# Mutating a nanobody against a thioesterase domain-containing protein

The target is a thioesterase domain-containing protein from Alphaproteobacteria.

Target sequence: MPSWGNILKRIEKGEMEKAPPHVTALNLYAGKLTVLEPGRIRYDWPVDPAYMNPVAVFGGYLATLADQTCSFALMTMLKDDQNFTTVDLQMHFFRPVTEGVLACEGHVLNVSKTQAYVEAVFTNGDGKLALKARAVERIIPA

Starting nanobody, numbered sequentially along the chain: QVQLVESGGGLVQAGGSLRLSCAASGSTSGIQVMGWYRQAPGKQRELVAAIFNTGGIAYADSVKGRFTLSRDNAKNTVYLQMNSLKPEDTAVYYCNVYVGGDYWGQGTQVTVSS

The predicted pose of the binder on its target:
Amino acid sequence: MPSWGNILKRIEKGEMEKAPPHVTALNLYAGKLTVLEPGRIRYDWPVDPAYMNPVAVFGGYLATLADQTCSFALMTMLKDDQNFTTVDLQMHFFRPVTEGVLACEGHVLNVSKTQAYVEAVFTNGDGKLALKARAVERIIPA
Amino acid sequence: QVQLVESGGGLVQAGGSLRLSCAASGSTSGIQVMGWYRQAPGKQRELVAAIFNTGGIAYADSVKGRFTLSRDNAKNTVYLQMNSLKPEDTAVYYCNVYVGGDYWGQGTQVTVSS
Repeated sequence: MPSWGNILKRIEKGEMEKAPPHVTALNLYAGKLTVLEPGRIRYDWPVDPAYMNPVAVFGGYLATLADQTCSFALMTMLKDDQNFTTVDLQMHFFRPVTEGVLACEGHVLNVSKTQAYVEAVFTNGDGKLALKARAVERIIPA
Repeated sequence: QVQLVESGGGLVQAGGSLRLSCAASGSTSGIQVMGWYRQAPGKQRELVAAIFNTGGIAYADSVKGRFTLSRDNAKNTVYLQMNSLKPEDTAVYYCNVYVGGDYWGQGTQVTVSS
């Protein structure tokens, strides 16, 4: 059974020596948690030019980061006998992401027995809003 | 296992410069990203700069134009040249390396006096 609290604390402290395979496969390793609180997380993602199209960071990759951000936020609220799966992820892009460090914040808006509503808000290094995401998570037995 | 040796911190007056270095040794084959984080008292740890295995470099907005990150691939060493230092740059600076997992240095103190 996953211990969500232990996993998150190790990620926050940078003590995780063997990341799950998807972190490496999707290059999620560059972002580090800087806030870890019940229902609220933040991590900073250094913009990797490898994920840019000719204009900006590819929107699909930003959705990958938003999915992780929402998932981390929900993990702060889950019991060890619970798991979850994303059933909806909606993205609204406001400004391009092209350089610097992207602040990725996740907030749990509501949790019931079987569902969670989670928001992600990404801010560019100049302090301006880049995107918002909304996730609906289905809570299931572990 | 990966070991990180940090050096170059210290006390400097505002407007001055420092150069940090971080040498990685041990199981260093396939390093994917190297960089620097910092943490000031009462503040959260923040990314300063990172260099990817593709050669791309990202800087925090607060240091862009003043700090330069570079890497010596043969030595698995990164350097952070910090120019035009401000009191707000005062923090413990931590080297970070990702190679199938995160490794962190012990930290080096940088103090910028007014």

All structures and binding effects here are computed predictions, not laboratory measurements.

## 1. Gln32Leu/Phe52Trp

What do a hydrophobic residue in CDR1 and a larger ring in CDR2 do to the starting design?

Result: Predicted affinity is much lower. In the starting design, binder Gln32 rests against target Tyr29, and binder Phe52 covers target Pro46, Val47 and Asp48. The mutant cannot be placed reliably on the target, so its contacts offer no explanation.

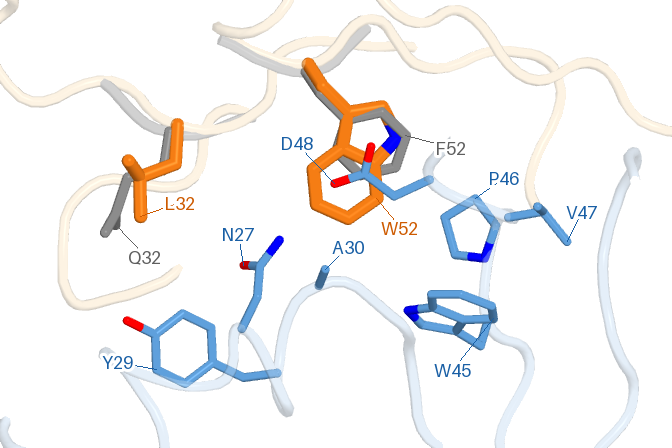
Phe52Trp and Gln32Leu near target Tyr29, Pro46 and Asp48, with old side chains gray, new ones orange and target residues blue. These views use one predicted model apiece and draw its polar contacts as dashes; some don't hold up in repeat predictions, and the text doesn't count them.

## 2. Gln32Leu/Ala50Gly/Gly100Ala

How does the same leucine fare with a methyl group removed from CDR2 and one added to CDR3?

Result: These mutations are predicted to weaken binding greatly. Originally, binder Ala50 touches target Pro46, and binder Gly100 forms a backbone hydrogen bond with target Ala19. No dependable complex emerges to show whether either site is responsible.

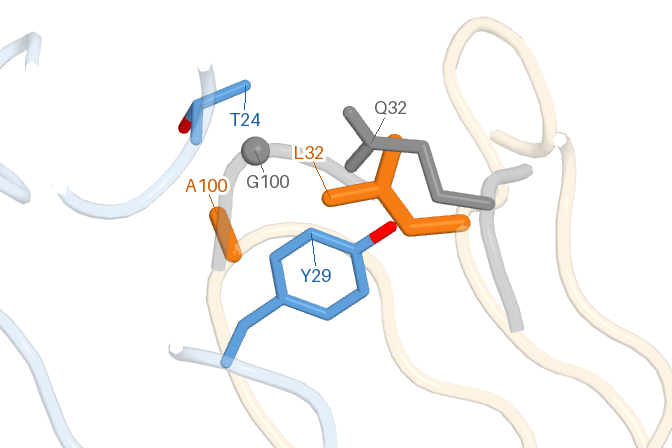
Gln32Leu and Gly100Ala, with target Thr24 and Tyr29.

## 3. Gln32Leu/Val33Ile/Ala58Ser

What if Leu32 comes with a larger CDR1 neighbor and a hydroxyl in CDR2?

Result: Predicted affinity is lower. Binder Leu32 keeps the contact with target Tyr29, but Ile33 leaves that ring and only grazes target Ala30 and Pro46. Binder residue 58 moves from target Pro46 to Pro49.

The whole nanobody shifts. Its Thr54 gains a hydrogen bond to target Asp48, but its framework Tyr37 and Leu47 lose their packing, and its Asp61 approaches the like-charged target Glu99. These costs plausibly outweigh the new bond.

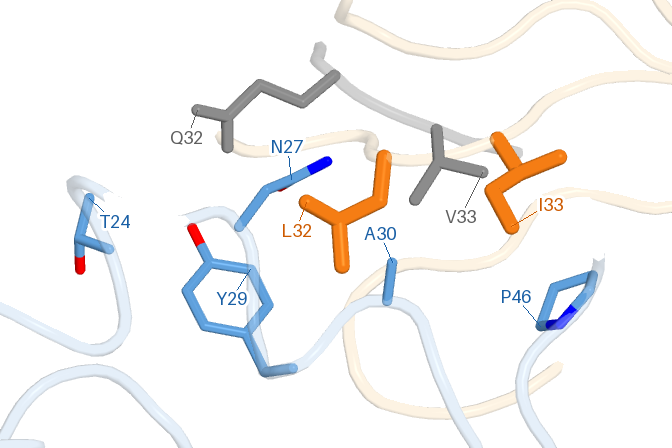
Gln32Leu and Val33Ile beside target Tyr29, Ala30 and Pro46.

## 4. Val33Tyr/Ala58Trp/Tyr98Val

What happens when CDR1 and CDR2 each gain an aromatic residue and CDR3 gives one up?

Result: Binding is predicted to be far weaker, and the starting design stays. Its Val33 and Tyr98 both lie against target Tyr29, and its Ala58 against target Pro46. Crowding by the new rings is conceivable, but the mutant's position is too uncertain to tell.

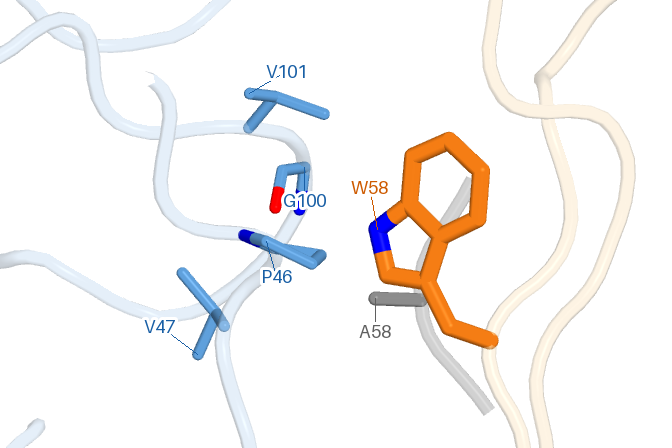
Ala58Trp near target Pro46, Val47 and Val101.

## 5. Val33Ile/Gly100Ser/Gly101Lys

How does isoleucine in CDR1 combine with side chains on two CDR3 glycines?

Result: This mutant is predicted to strengthen binding. Binder Ile33 keeps target Tyr29 and also reaches Ala30. Binder Ser100 loses the backbone hydrogen bond to target Ala19, Lys101 only skims target Gly14, Met16 and Glu17, and binder Asp102 stops packing against target Gly14.

Extra hydrophobic contact or a positive charge near target Glu17 may help, though neither is isolated. All three mutations carry forward in the best design so far.

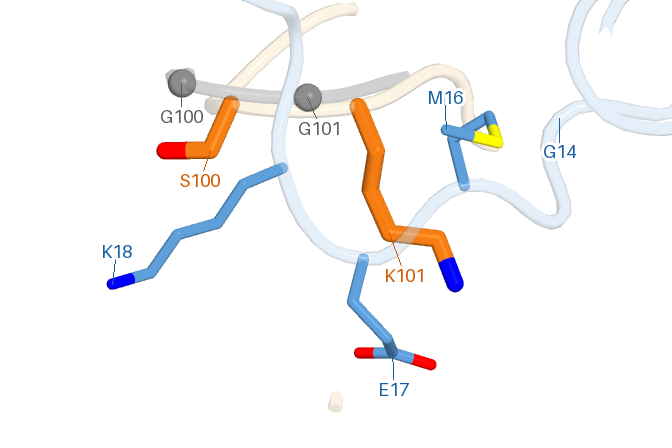
Gly100Ser and Gly101Lys beside target Gly14, Met16, Glu17 and Lys18.

## 6. Phe52Tyr/Gly56Arg/Asp102Glu

What follows from a more polar CDR2 and a longer acid in CDR3?

Result: Predicted affinity falls far below that of the best design so far. There, binder Phe52 spans target Pro46 to Pro49, binder Gly56 brushes target Pro49, and binder Asp102 forms a salt bridge with target Lys32. Glutamate keeps the charge but might misplace it, a guess that cannot be checked without a trustworthy mutant complex.

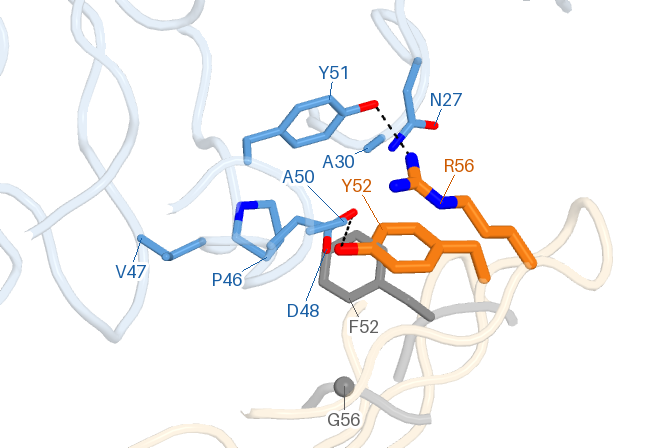
Phe52Tyr and Gly56Arg near target Pro46, Asp48 and Tyr51.

## 7. Ala58Ser/Tyr59Trp

How do two adjacent enlargements in CDR2 affect binding?

Result: The pair is predicted to weaken binding sharply. Binder Ser58 still touches target Pro46 and adds hydrogen bonds to the backbone of target Val47 and Gly100. Binder Trp59, like the tyrosine, hardly reaches the target.

Elsewhere, binder Asp102 gains a backbone bond to target Gly14, among other new contacts, while packing against target Val35, Pro46 and Lys32 is reduced. This exchange does not clearly explain so large a loss, but it shows that added hydrogen bonds need not raise predicted affinity.

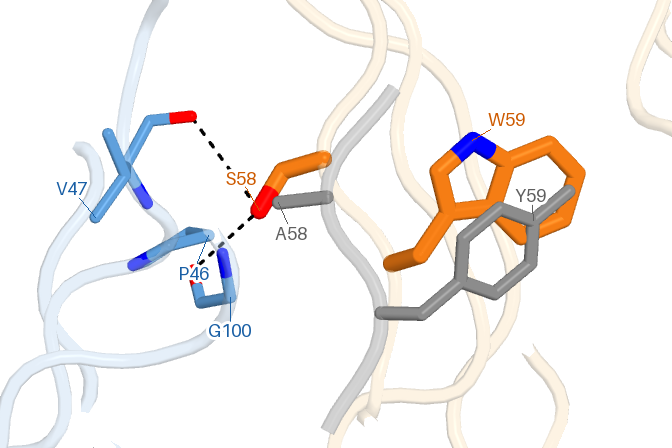
Ala58Ser and Tyr59Trp with target Pro46, Val47 and Gly100.

## 8. Tyr59Gly/Tyr98Trp/Asp102Lys

What if CDR2 sheds a ring while CDR3 takes a larger ring and a reversed charge?

Result: Predicted affinity is much lower. The mutations replace binder Tyr59 at the interface edge, Tyr98 against target Tyr29, and the acid paired with target Lys32. Repulsion between the two lysines is a reasonable suspicion, although no reliable binding position is found.

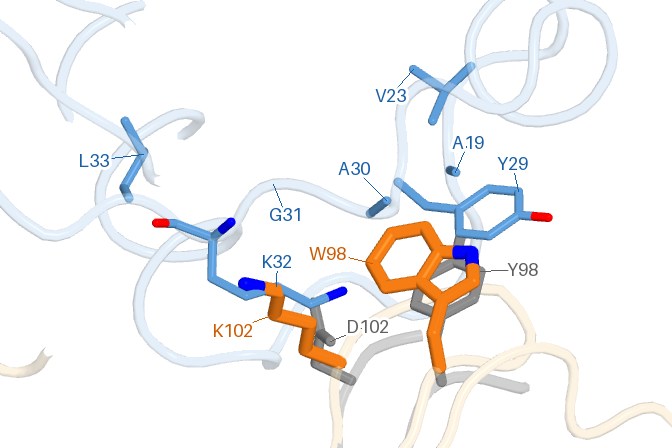
Tyr98Trp and Asp102Lys overlaid on the earlier design's pose, near target Tyr29 and Lys32.

## 9. Phe52Ile/Asp102Glu

How does the longer CDR3 acid fare alongside a branched side chain in CDR2?

Result: Binding is expected to weaken greatly. Isoleucine lacks the flat face that binder Phe52 lays over target Pro46 to Pro49, and glutamate may again disturb the pairing with target Lys32. Either could matter, and the modelled complex is too doubtful to separate them.

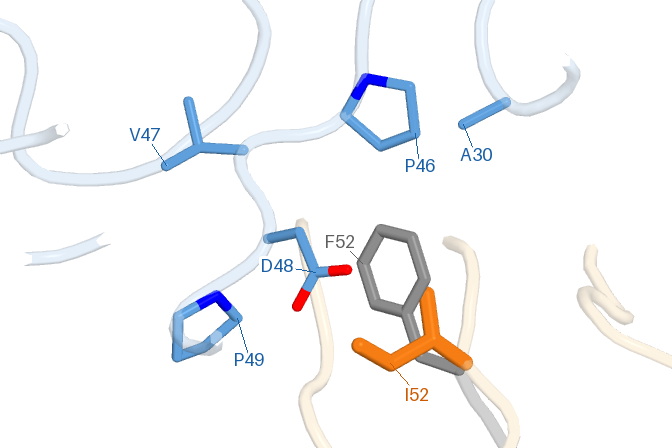
Phe52Ile placed on the earlier design's pose, beside target Pro46, Val47, Asp48 and Pro49.

## 10. Gln32Arg/Phe52Trp/Ser100Asp

What does tryptophan in CDR2 do together with new charges in CDR1 and CDR3?

Result: Predicted affinity is higher, and all three mutations are kept. Binder Trp52 touches target Tyr29 and Ala30 as well as Pro46 and Asp48, and hydrogen-bonds to the Pro46 backbone. Its broad ring and NH donor seem suited to this mix of nonpolar surface and exposed backbone.

Binder Arg32 adds target Thr24 to the Tyr29 contact. Binder Asp100 has no stable contact where serine had faint ones, and Ile33 lets go of target Ala30. Trp52 also appears in the much poorer mutant 1, so its value may depend on the surrounding residues.

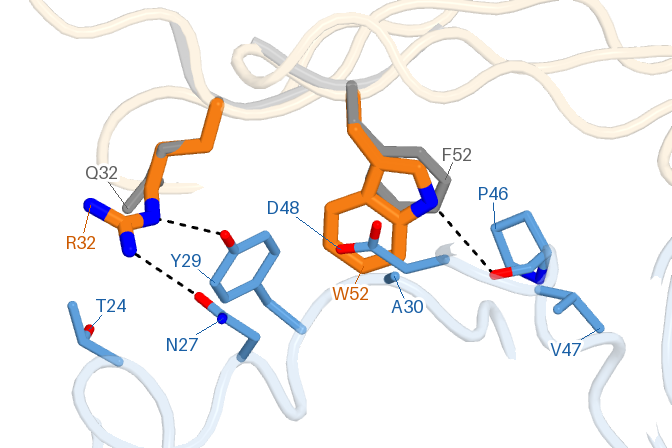
Phe52Trp and Gln32Arg with target Thr24, Tyr29, Ala30 and Pro46.

## 11. Asn96Glu/Tyr98His

What comes of another acid and a smaller ring in CDR3?

Result: The two mutations are predicted to strengthen binding, and both join the best design so far. Where binder Asn96 scarcely met target Lys32, Glu96 packs against it and forms a salt bridge, probably thanks to its length and charge. Binder residue 98 trades target Tyr29 for Gly14, Met16 and Ala30.

Binder Arg32 and Ile33 also leave Tyr29, for target Met16 and Pro46 respectively. Binder Asp100 gains a backbone hydrogen bond with target Met16, while binder Arg45 loses its bond to target Leu33. The gain could reflect the salt bridge, this rearrangement or both.

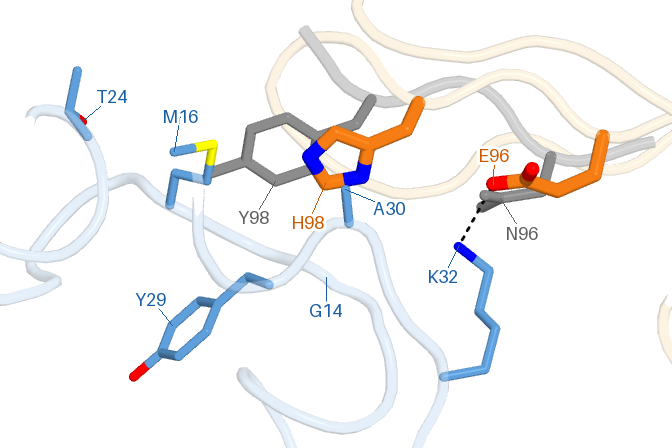
Tyr98His and Asn96Glu near target Gly14, Met16, Ala30 and Lys32.

## 12. Ile33Val/Ala58Ile/Lys101Ala

What if side chains shrink in CDR1 and CDR3 while one grows in CDR2?

Result: Predicted affinity drops steeply. Beforehand, binder Ile33 and Ala58 both meet target Pro46, and binder Lys101 lies along target Glu15. Isoleucine may be too bulky at position 58, but the mutant has no convincing placement to confirm this.

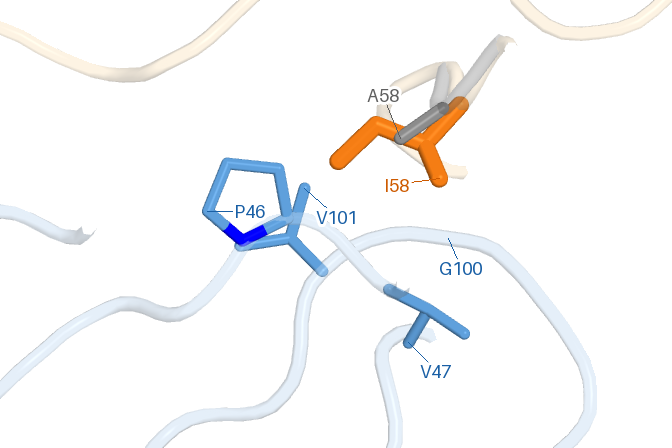
Ala58Ile superimposed on the earlier design's pose, with target Pro46, Val47 and Val101.

## 13. Arg32Leu/Tyr59Ser/Asp102Asn

How does the binder respond to neutralizing charges in CDR1 and CDR3 and trimming CDR2?

Result: Much weaker binding is predicted. Leucine cannot reproduce the side-chain hydrogen bonding of binder Arg32, which bonds to target Asn27, and asparagine cannot keep the salt bridge from binder Asp102 to target Lys32. Both are plausible causes, though the mutant's interface remains unresolved.

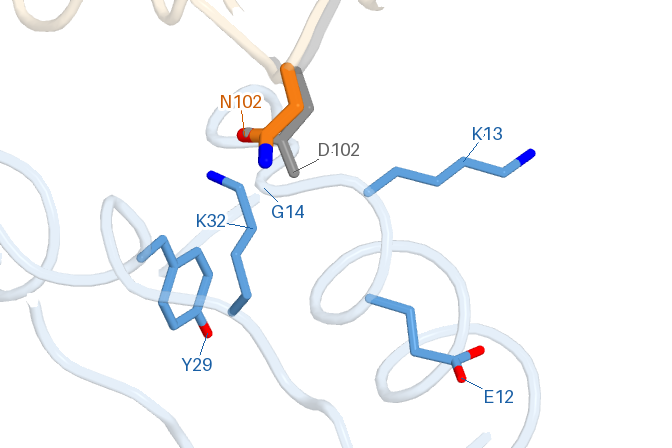
Asp102Asn overlaid on the earlier design's pose, near target Lys13 and Lys32.

## 14. Gly56Pro/Tyr59Ile/Asp100Tyr

What do proline and isoleucine in CDR2 and a new ring in CDR3 bring?

Result: Predicted affinity is far lower. Binder Gly56 and Tyr59 make only glancing contacts, and binder Asp100 bonds to target Met16 through its backbone. The mutations might distort the loops, especially the rigid proline, but there is no credible complex to inspect.

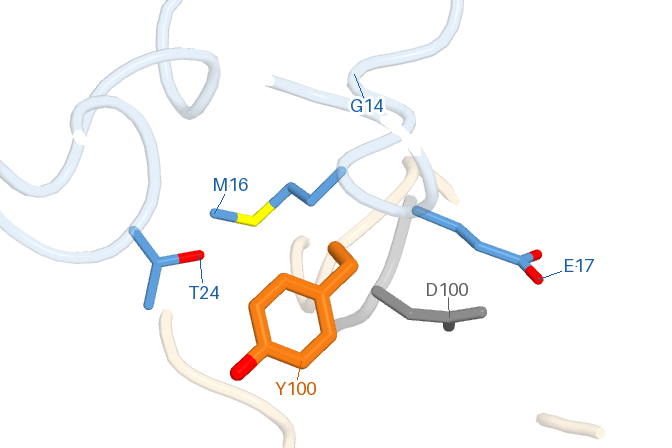
Asp100Tyr set on the earlier design's pose, beside target Met16, Glu17 and Thr24.

## 15. Glu96Gln/Lys101Ala

What happens when CDR3 gives up one negative and one positive charge?

Result: This mutant is predicted to weaken binding. Binder Gln96 still lies against target Lys32 but loses the salt bridge, while binder Ala101 retains the contact with target Glu15. Since the packing survives, charge is the likely difference, although removing a lysine beside Glu15 may contribute along with the lost bridge.

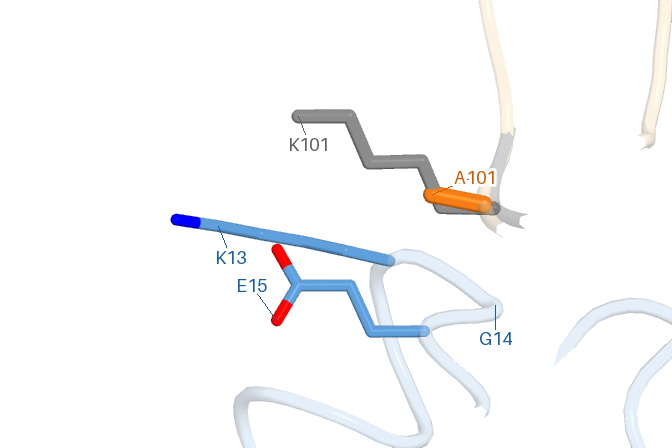
Lys101Ala with target Lys13, Gly14 and Glu15.

## 16. Arg32Ser/Tyr59Phe

What is the effect of a short polar residue in CDR1 and one less hydroxyl in CDR2?

Result: Predicted affinity is much lower. Binder Ser32 touches target Tyr29 in place of arginine's contacts with Met16 and Asn27, and binder Phe59 stays as peripheral as the tyrosine. Binder His98 swaps target Ala30 for Tyr29, and binder Trp104 leaves target Lys32. Losing arginine's reach is the more visible explanation, but the missing hydroxyl cannot be excluded.

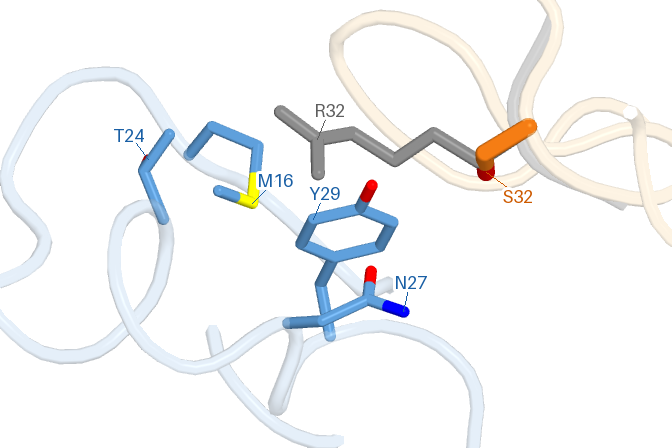
Arg32Ser near target Met16, Asn27 and Tyr29.

## The overall best design

Mutant 11 is the best overall, with a confidently modelled interface and far higher predicted affinity than the start. It carries Gln32Arg/Val33Ile/Phe52Trp/Asn96Glu/Tyr98His/Gly100Asp/Gly101Lys.

Final sequence: QVQLVESGGGLVQAGGSLRLSCAASGSTSGIRIMGWYRQAPGKQRELVAAIWNTGGIAYADSVKGRFTLSRDNAKNTVYLQMNSLKPEDTAVYYCEVHVDKDYWGQGTQVTVSS

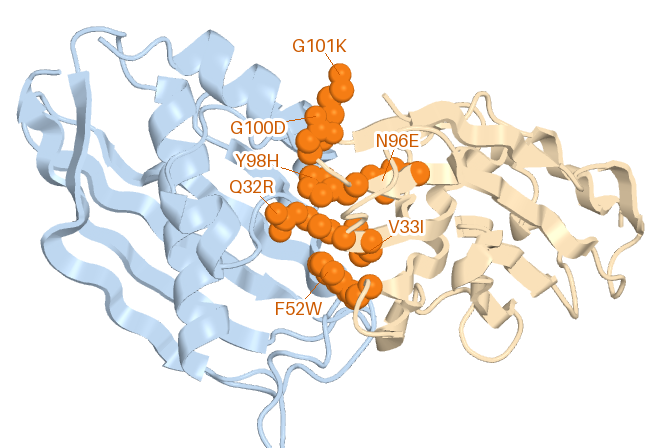
The final complex, with the target pale blue, the binder pale orange and side chains that differ from the start as orange spheres.

## What this target wants from a binder

No mutation is tested alone, so these preferences are inferred from combinations.

Around target Lys32, the predictions favor two acids, binder Glu96 and Asp102, supported by packing from framework Tyr37 and Trp104. Around target Pro46, they favor a hydrophobic cluster of binder Ile33, Leu47, a small Ala58 and Trp52, which also hydrogen-bonds to the target backbone.

Near target Met16, they favor a long hydrogen-bond donor, Arg32, and a compact ring, His98. Binder Asp100 and Asp102 make backbone bonds to target Met16 and Lys13, with Lys101 beside target Glu15. Binder Lys64 adds a salt bridge to target Glu99.

The predictions argue against leucine or serine at binder position 32, neutralizing Glu96, or replacing Asp102, even with glutamate. They also favor leaving binder Ala58 and Tyr59 alone: every mutant altering either has lower predicted affinity, although the faint contacts of Tyr59 do not explain why.